# Side chain by side chain: a minibinder for a VOC domain-containing protein

Our target is a VOC domain-containing protein.

Here is its sequence: MREYANQGKPVSEFKHVAPVFRVSDLDRSLSYYQSQLGFEVSFNHEGRYASVVRDGCHIHLKRASPPDRNQAAFEDEEHLDAYFEVHDAQDLASRLATAGATFSVPLRSQPYGKEFYVKDPDGYILGFVQSAVAQNT

And here is the starting minibinder: SPEVGFKYSPEEIQKMADEIVAEAKKRQAEAVKNSPKGKMDSREEIKAYSKILNKLFSEYKKEYGLTYDDLDLLIALALAELEAQGALDNN

Computed backbone of the complex, before any changes:
Amino acid sequence: MREYANQGKPVSEFKHVAPVFRVSDLDRSLSYYQSQLGFEVSFNHEGRYASVVRDGCHIHLKRASPPDRNQAAFEDEEHLDAYFEVHDAQDLASRLATAGATFSVPLRSQPYGKEFYVKDPDGYILGFVQSAVAQNT
Amino acid sequence: SPEVGFKYSPEEIQKMADEIVAEAKKRQAEAVKNSPKGKMDSREEIKAYSKILNKLFSEYKKEYGLTYDDLDLLIALALAELEAQGALDNN
């Protein structure tokens, strides 16, 4: 990520990113992202196209038929539609569980950090990772 | 369906998005200046922007006879630009 690099004076070539998820029921998705995932709705045009945001991370939600995909295979292969780096995965996992989020992978430790996955009402899979501190051993 | 497909070229939709972004920023600045405190926190700004943008998108759909595909692209372009400028953040 050139904008986050500490090497020299990076030239930013990317201005912004916002994934656009096609969702079958926008009201249901907005409720879930707000109440279970702690996003805020930053924009909603007539229940057809909306944006949610948390800590400057934007997702657009468009009312449309979701892509055809094999949900069971995706969950078995640990597919991710988005991957968020977070400061404290354990605390976040606890708060999302209390709020009623649906987990596809519960909190676990991996060589690269602590992580968990949740899924949204259309089966999109969101991963959250607290990157491991460099191991001294 | 007459509301599906693109009636306008990508260049025409981009021009509309640029116009909407410019007008929304102008109206937002006026709303902030005219607010009770002369300033807004991030959630107040989101609410003001959302109201302004919804009005502008509805006006453009009606005036240009936009299809839903035109409108979705218009919204995506305008939001992406505003978000890149730091608008619509909840920090």
């Amino acid at each position: 990520m050139r904008e986050y690099a500490n090497q020299g004076k990076p030239v930013s070539e990317f201005k912004h990113v916002a994934p656009v998820f096609r969702v079958s029921d926008l009201d249901r998705s907005l409720s879930y992202y707000q109440s279970q995932l702690g996003f805020e709705v930053s924009f909603n045009h007539e229940g057809r196209y909306a944006s949610v945001v948390r800590d400057g991370c934007h997702i657009h939600l468009k009312r449309a038929s979701p892509p055809d995909r094999n949900q069971a295979a995706f969950e078995d292969e640990e597919h991710l539609d988005a991957y968020f780096e977070v400061h404290d995965a354990q605390d976040l996992a606890s708060r999302l569980a209390t709020a009623g989020a649906t987990f596809s992978v519960p909190l676990r430790s991996q060589p690269y950090g602590k992580e968990f996955y949740v899924k949204d009402p259309d089966g999109y899979i969101l991963g959250f990772v607290q990157s491991a501190v460099a191991q001294n051993t | 369906s007459p509301e599906v497909g693109f009636k306008y070229s990508p260049e025409e939709i981009q021009k509309m998005a640029d116009e909407i972004v410019a007008e929304a920023k102008k109206r937002q600045a006026e709303a902030v200046k005219n607010s009770p405190k002369g300033k807004m926190d991030s959630r107040e700004e989101i609410k003001a922007y959302s109201k302004i943008l919804n009005k502008l998108f509805s006006e453009y759909k009606k005036e240009y006879g936009l299809t839903y595909d035109d409108l979705d692209l218009l919204i995506a372009l305008a939001l992406a630009e505003l978000e890149a400028q730091g608008a619509l953040d909840n920090n």

All the structures and outcomes we discuss are computed, not measured, so real binding may differ.

## Ile46Met + Tyr68Asp

After Ile46Met + Tyr68Asp, the binder is predicted to hold on to the target more tightly than the starting design does. In the binder's second helix, Ile46 rests against target Ser42, and the longer methionine also reaches target Glu40. In the third helix, Tyr68 lies against target Arg48, and aspartate keeps that contact while adding a salt bridge.

Either gain could outweigh the hydrogen bonds that binder Asn90 loses to the target backbone at Val53 and Asp55. We carry both replacements forward in the parent, meaning the best design so far, on which each step builds.

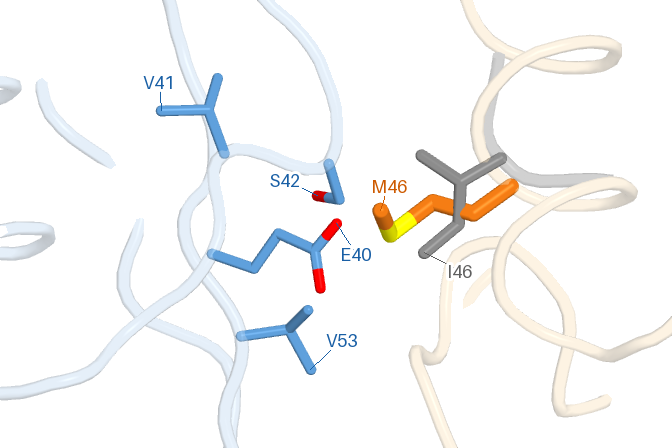
Ile46Met beside target Glu40, Ser42 and Val53, with the old side chain in gray, the new one in orange and target residues in blue. Only one of the repeated predictions is pictured each time, with dashes for its possible hydrogen bonds; some don't hold up in repeat predictions, and the text doesn't count them.

## Ala84Val

The Ala84Val variant is predicted to bind the target worse than the parent. Alanine, in the third helix, sits against target Lys15 and His16. Valine touches the same pair, but binder Glu81 loses its salt bridge to Lys15. The branched side chain may be too bulky here, and we keep alanine.

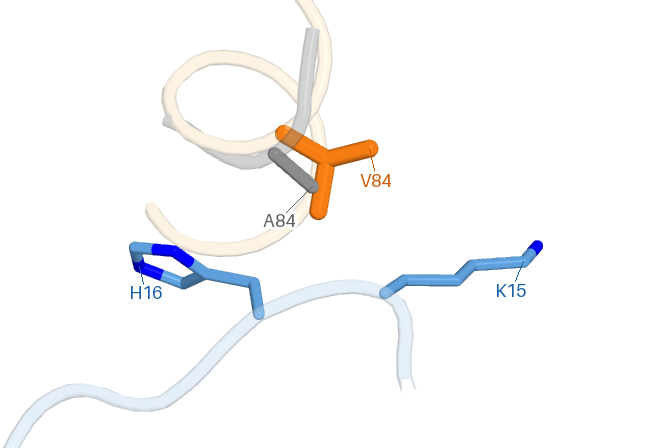
Ala84Val with target Lys15 and His16.

## Phe57Glu

Phe57Glu gives a much worse binder in the prediction. Phe57, in the second helix, meets target Phe43, one aromatic ring against another. With glutamate, the model cannot place the binder reliably, so we have no new contacts to read. Presumably a charged group is a poor cover for this nonpolar surface.

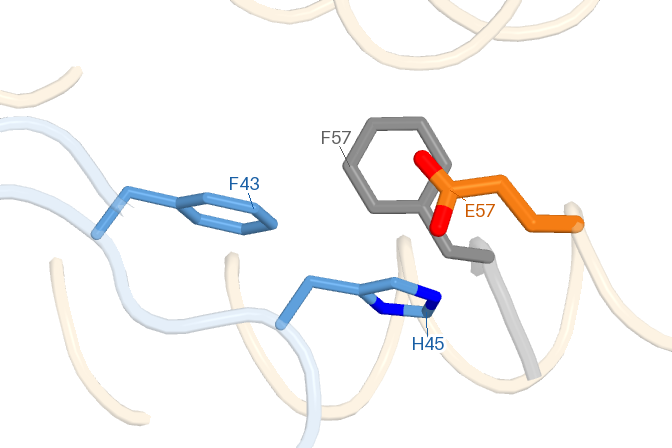
Phe57Glu with target Phe43 and His45.

## Ile75Asp

Per the model, Ile75Asp probably impairs recognition of the target severely. From the third helix, Ile75 nestles against target Phe43, His45 and Tyr49. Aspartate leaves us without a trustworthy structure of the complex. The likely problem is that a short carboxylate covers those rings poorly and is costly to take out of water.

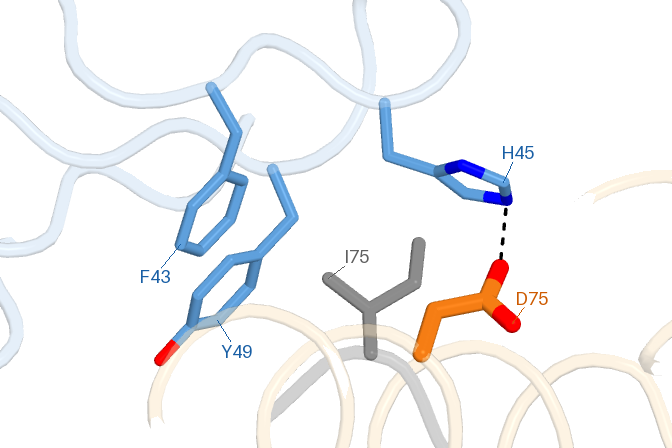
Ile75Asp with target Phe43, His45 and Tyr49.

## Arg43Ile + Leu71Glu + Leu88Glu + Asn90His

After Arg43Ile + Leu71Glu + Leu88Glu + Asn90His, the binder is expected to grip more loosely than the parent. Look at target Glu40: it loses both a salt bridge from Arg43, in the binder's second helix, and a hydrogen bond from Asn90, in the binder's tail loop. The new Ile43, Glu88 and His90 find no lasting partners, and binder Glu81 lets go of target Lys15.

In the third helix, Glu71 does gain a hydrogen bond to target His45 and a salt bridge to target Arg48, but it also approaches the negative charge of target Glu46. The losses seem to dominate, and the parent stays.

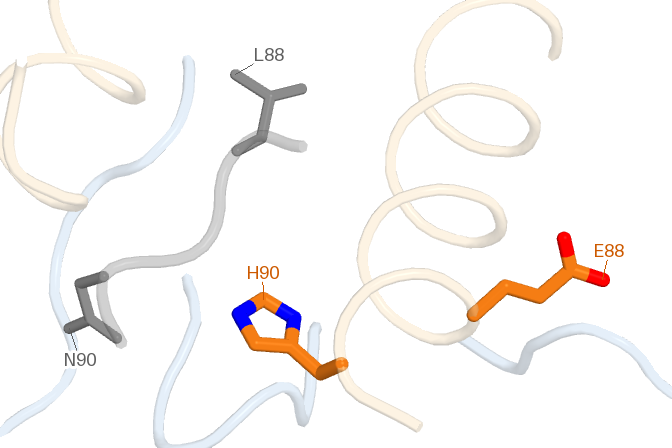
Asn90His and Leu88Glu, with the old binder overlaid on the new pose and no target residue near enough to draw.

## Asp89His

The Asp89His variant is predicted to bind about as well as the parent. In the tail, Asp89 makes a hydrogen bond to the backbone of target Gly56, whereas histidine only brushes target Val53 and Gly56. That bond apparently contributes little. With nothing gained, we keep the parent.

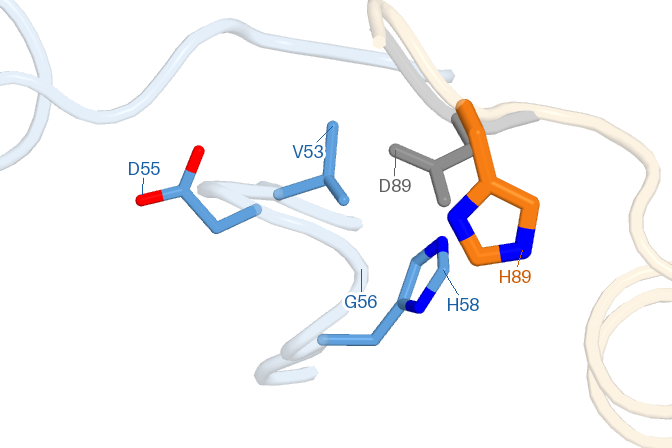
Asp89His near target Val53, Asp55, Gly56 and His58.

## Ser50Phe + Phe57Ile + Leu71Asp + Asn91Thr

Ser50Phe + Phe57Ile + Leu71Asp + Asn91Thr makes a worse binder, as modelled. In the second helix, Phe50 settles on target Ser42 and Phe43, which serine only grazes, while position 57 trades target Phe43 for His45. Binder Asp71 gains a salt bridge to target Arg48, and Thr91, at the tail's tip, has no stable contact.

The whole binder shifts. Its Met46, Ala76 and Asn90 lose interactions with target Ser42, Tyr49 and Glu40, respectively, and its Lys61 pairs with target Glu46 but nears the positive Arg48. We cannot blame any one replacement, and none is kept.

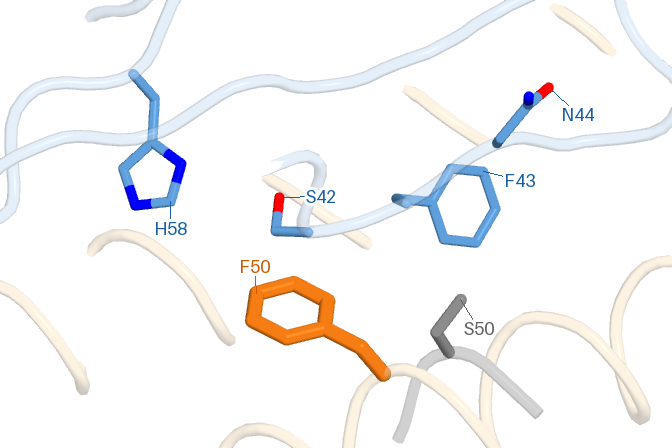
Ser50Phe with target Ser42, Phe43, Asn44 and His58.

## Asp69Glu + Glu83Ala + Leu88Lys + Asp89Glu

According to the model, Asp69Glu + Glu83Ala + Leu88Lys + Asp89Glu probably does great harm to recognition. In the parent, Glu83 of the third helix forms hydrogen bonds with target His16, Ser51, His58 and His60. Alanine's methyl group can make none of these and merely rests on His16.

Binder Glu69, Lys88 and Glu89 make no lasting contacts, and binder Glu81, Ala84 and Asn90 lose interactions too. Removing the Glu83 network is the likeliest cause, although this step does not isolate it.

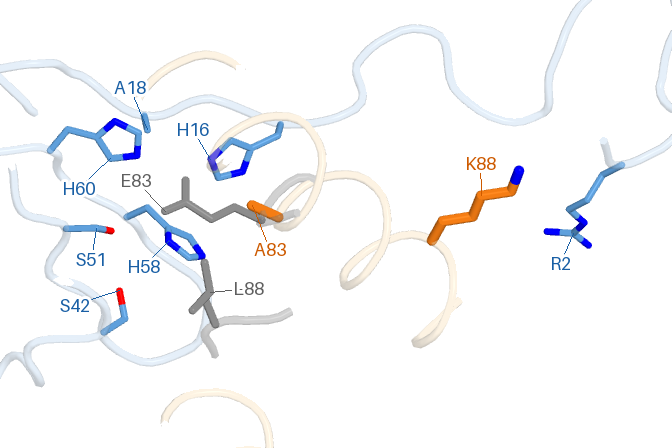
Glu83Ala and Leu88Lys with target residues including His16, Ser51, His58 and His60.

## Leu71Ser + Asp72Gly

After Leu71Ser + Asp72Gly, the predicted hold on the target is far looser than the parent's. Both positions lie in the third helix. Leu71 only skims target His45, so serine has little contact to lose. Asp72, though, forms salt bridges with target Arg48 and Lys62 and leans on Tyr49, and glycine retains just a faint touch of that tyrosine.

Binder Asp68 also stops packing against Arg48, and a new salt bridge from binder Lys61 to target Glu46 does not compensate. Lost charge pairing is a plausible cause, and flexible glycine may weaken the helix as well.

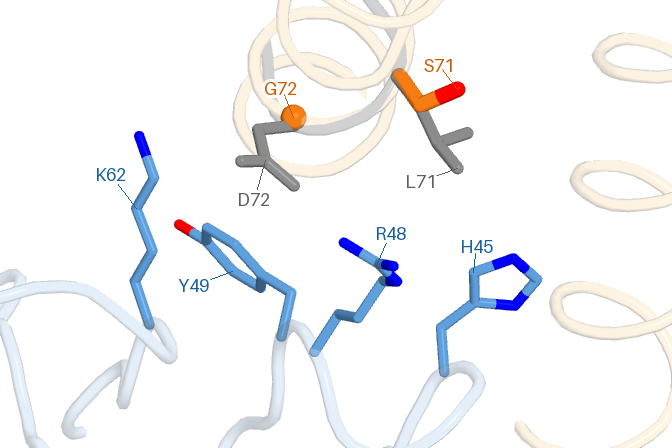
Asp72Gly and Leu71Ser with target His45, Arg48, Tyr49 and Lys62.

## Leu53Val + Phe57Tyr + Ala80Gln + Ala84Gln

The Leu53Val + Phe57Tyr + Ala80Gln + Ala84Gln variant is computed to bind far worse. In the parent, Leu53 and Phe57 cover target Phe43, Ala80 lies just within reach of target His16 and His60, and Ala84 meets target Lys15 and His16. The variant has no dependable placement, so we can only suspect that it disturbs the fit around Phe43 and crowds the two alanine sites.

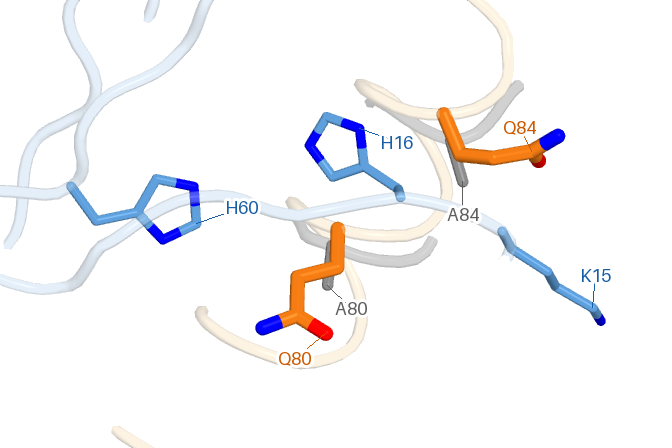
Ala84Gln and Ala80Gln with target Lys15, His16 and His60.

## Leu77Ala

Leu77Ala yields a better binder, by prediction. Neither leucine nor alanine at this third-helix position makes a persistent contact with the target, so the contacts do not explain the gain. Ala77 joins Met46 and Asp68 in the new parent.

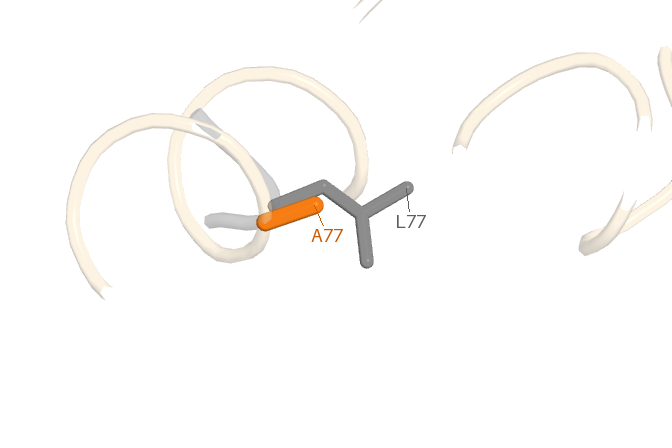
Leu77Ala, with no target residue close enough to show.

## Asn54Leu + Ala84Thr

The model suggests that Asn54Leu + Ala84Thr greatly impairs recognition. Asn54, in the second helix, lies against target Phe43 and forms hydrogen bonds with target His45 and the backbone of Asn44. Leucine touches Phe43 and His45, but its side chain cannot form those bonds. Binder Thr84 keeps target Lys15 and loses His16, echoing the trouble with branched valine.

Other contacts rearrange: binder Ser50 gains a hydrogen bond to the backbone of target Ser42, for instance, while binder Asp72 slips off target Lys62. Both replacements may contribute, and we take neither.

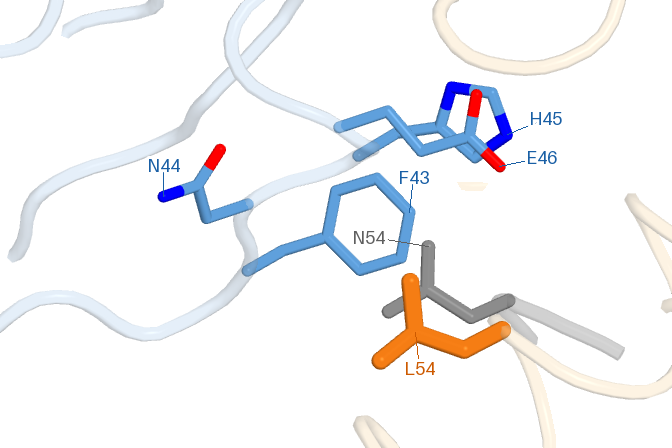
Asn54Leu with target Phe43, Asn44, His45 and Glu46.

## Ser50Asn + Asp72Trp

After Ser50Asn + Asp72Trp, the binder is expected to hold on much more loosely than the parent. Binder Asn50 gains contact with target Phe43 and a hydrogen bond to the backbone of Asn44. Binder Trp72 spreads across target His45, Arg48, Tyr49 and Lys62, but the aspartate's salt bridge to Arg48 disappears, as does binder Asp68's packing there. As with glycine, we can infer that the missing charge matters, and that touching more surface does not make up for it.

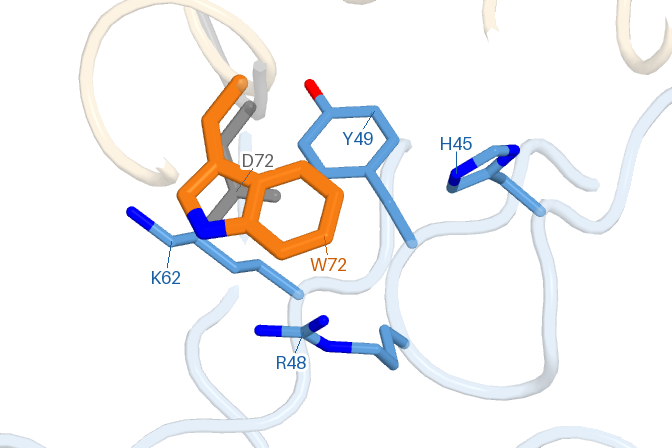
Asp72Trp with target His45, Arg48, Tyr49 and Lys62.

## Asn54Ile

The Asn54Ile variant binds the target worse in the model. Like leucine, isoleucine lies against target Phe43 and His45 and gives up the hydrogen bonds to His45 and the Asn44 backbone. Binder Ser58 picks up a bond to His45, apparently not enough. Because this replacement comes alone, it is our cleanest evidence that the site favors asparagine's polar amide.

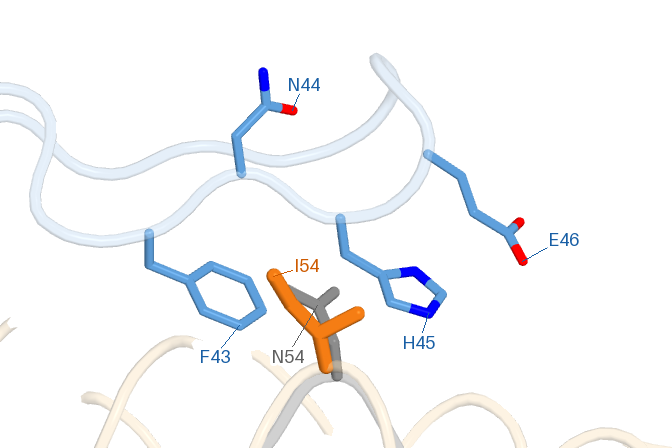
Asn54Ile with target Phe43, Asn44, His45 and Glu46.

## Leu53Phe + Leu79Tyr

Leu53Phe + Leu79Tyr is predicted to make a far worse binder. The two leucines converge on target Phe43 from the second and third helices, and Leu79 also meets target Tyr49 and His60. With both turned aromatic, the model finds no convincing arrangement of the complex. Perhaps the larger, rigid rings overfill a space that leucine fits well.

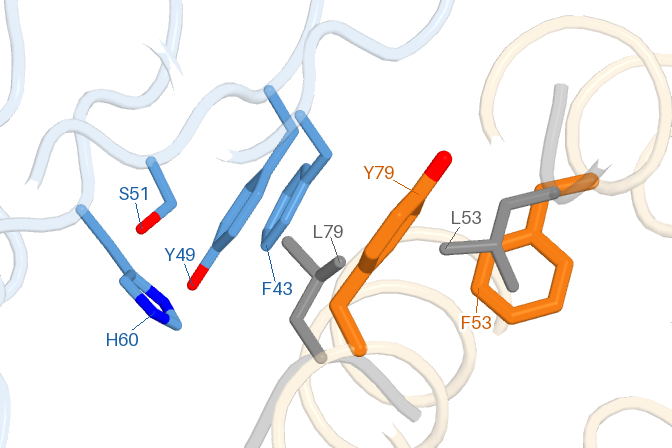
Leu79Tyr and Leu53Phe with target Phe43, Tyr49, Ser51 and His60.

## Val4Thr + Ala80Val + Asp89Asn + Asn90Tyr

Per the model, Val4Thr + Ala80Val + Asp89Asn + Asn90Tyr probably enhances recognition of the target. Binder position 4, in a loop, has no regular target contact either way. Binder Val80 only grazes target His16 and His60, as alanine does, and binder Asn89 preserves the hydrogen bond to the backbone of target Gly56.

The visible change is at binder position 90. Tyrosine gives up the hydrogen bond to target Glu40 but still lies on Glu40 and Val53 and extends to Arg54. That broader contact may explain the gain, though no variant tests it alone. All four replacements go forward.

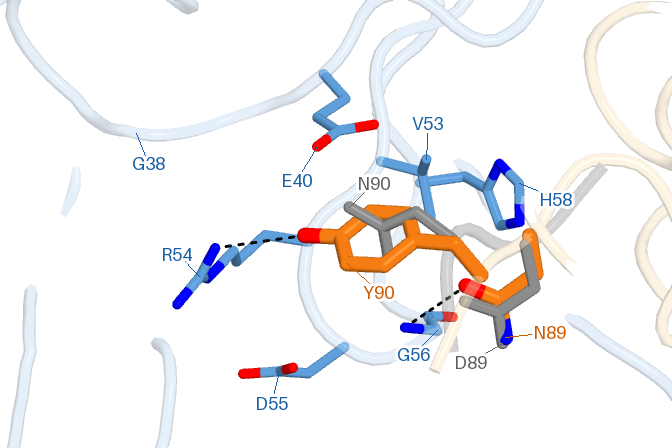
Asn90Tyr and Asp89Asn with target residues including Glu40, Val53, Arg54 and Gly56.

## Val4Thr + Ile46Met + Tyr68Asp + Leu77Ala + Ala80Val + Asp89Asn + Asn90Tyr

Together, these replacements give our best design overall. It is predicted to bind far better than the start, and its interface is modelled with confidence.

Here is its sequence: SPETGFKYSPEEIQKMADEIVAEAKKRQAEAVKNSPKGKMDSREEMKAYSKILNKLFSEYKKEYGLTDDDLDLLIAAALVELEAQGALNYN

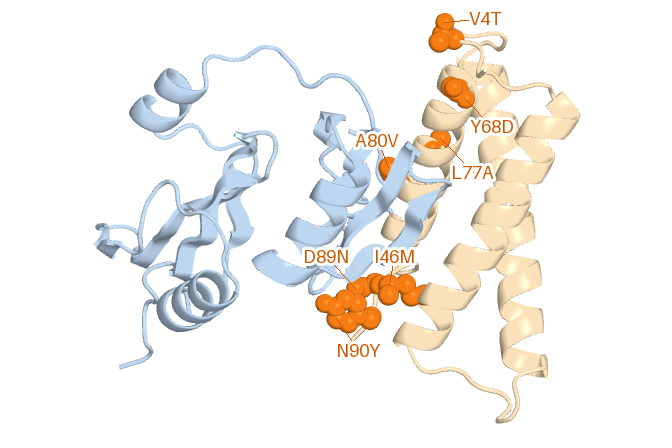
The whole final complex, with the target in pale blue, the binder in pale orange and side chains that differ from the start as orange spheres.

So what does this target want from a binder? The predictions favor a fitted nonpolar core, with binder Leu53, Phe57, Ile75, Ala76 and Leu79 covering target Phe43 and Tyr49. Around it they favor specific polar partners: asparagine at 54 for target Asn44 and His45, glutamate at 83 for target His16, Ser51 and His60, and aspartates at 68 and 72 facing target Arg48 and Lys62. At the edges, they favor a small alanine at 84, and the best design pairs its Arg43 and Glu81 with target Glu40 and Lys15. Binder Met46 and Tyr90 also appear useful, though each arrives with other replacements.

The predictions argue against acidic side chains at binder positions 57 and 75, a nonpolar one at 54, and extra bulk at 84. Less directly, through combined replacements, they also argue against removing the acids at 72 and 83 or turning the leucines at 53 and 79 into aromatic rings.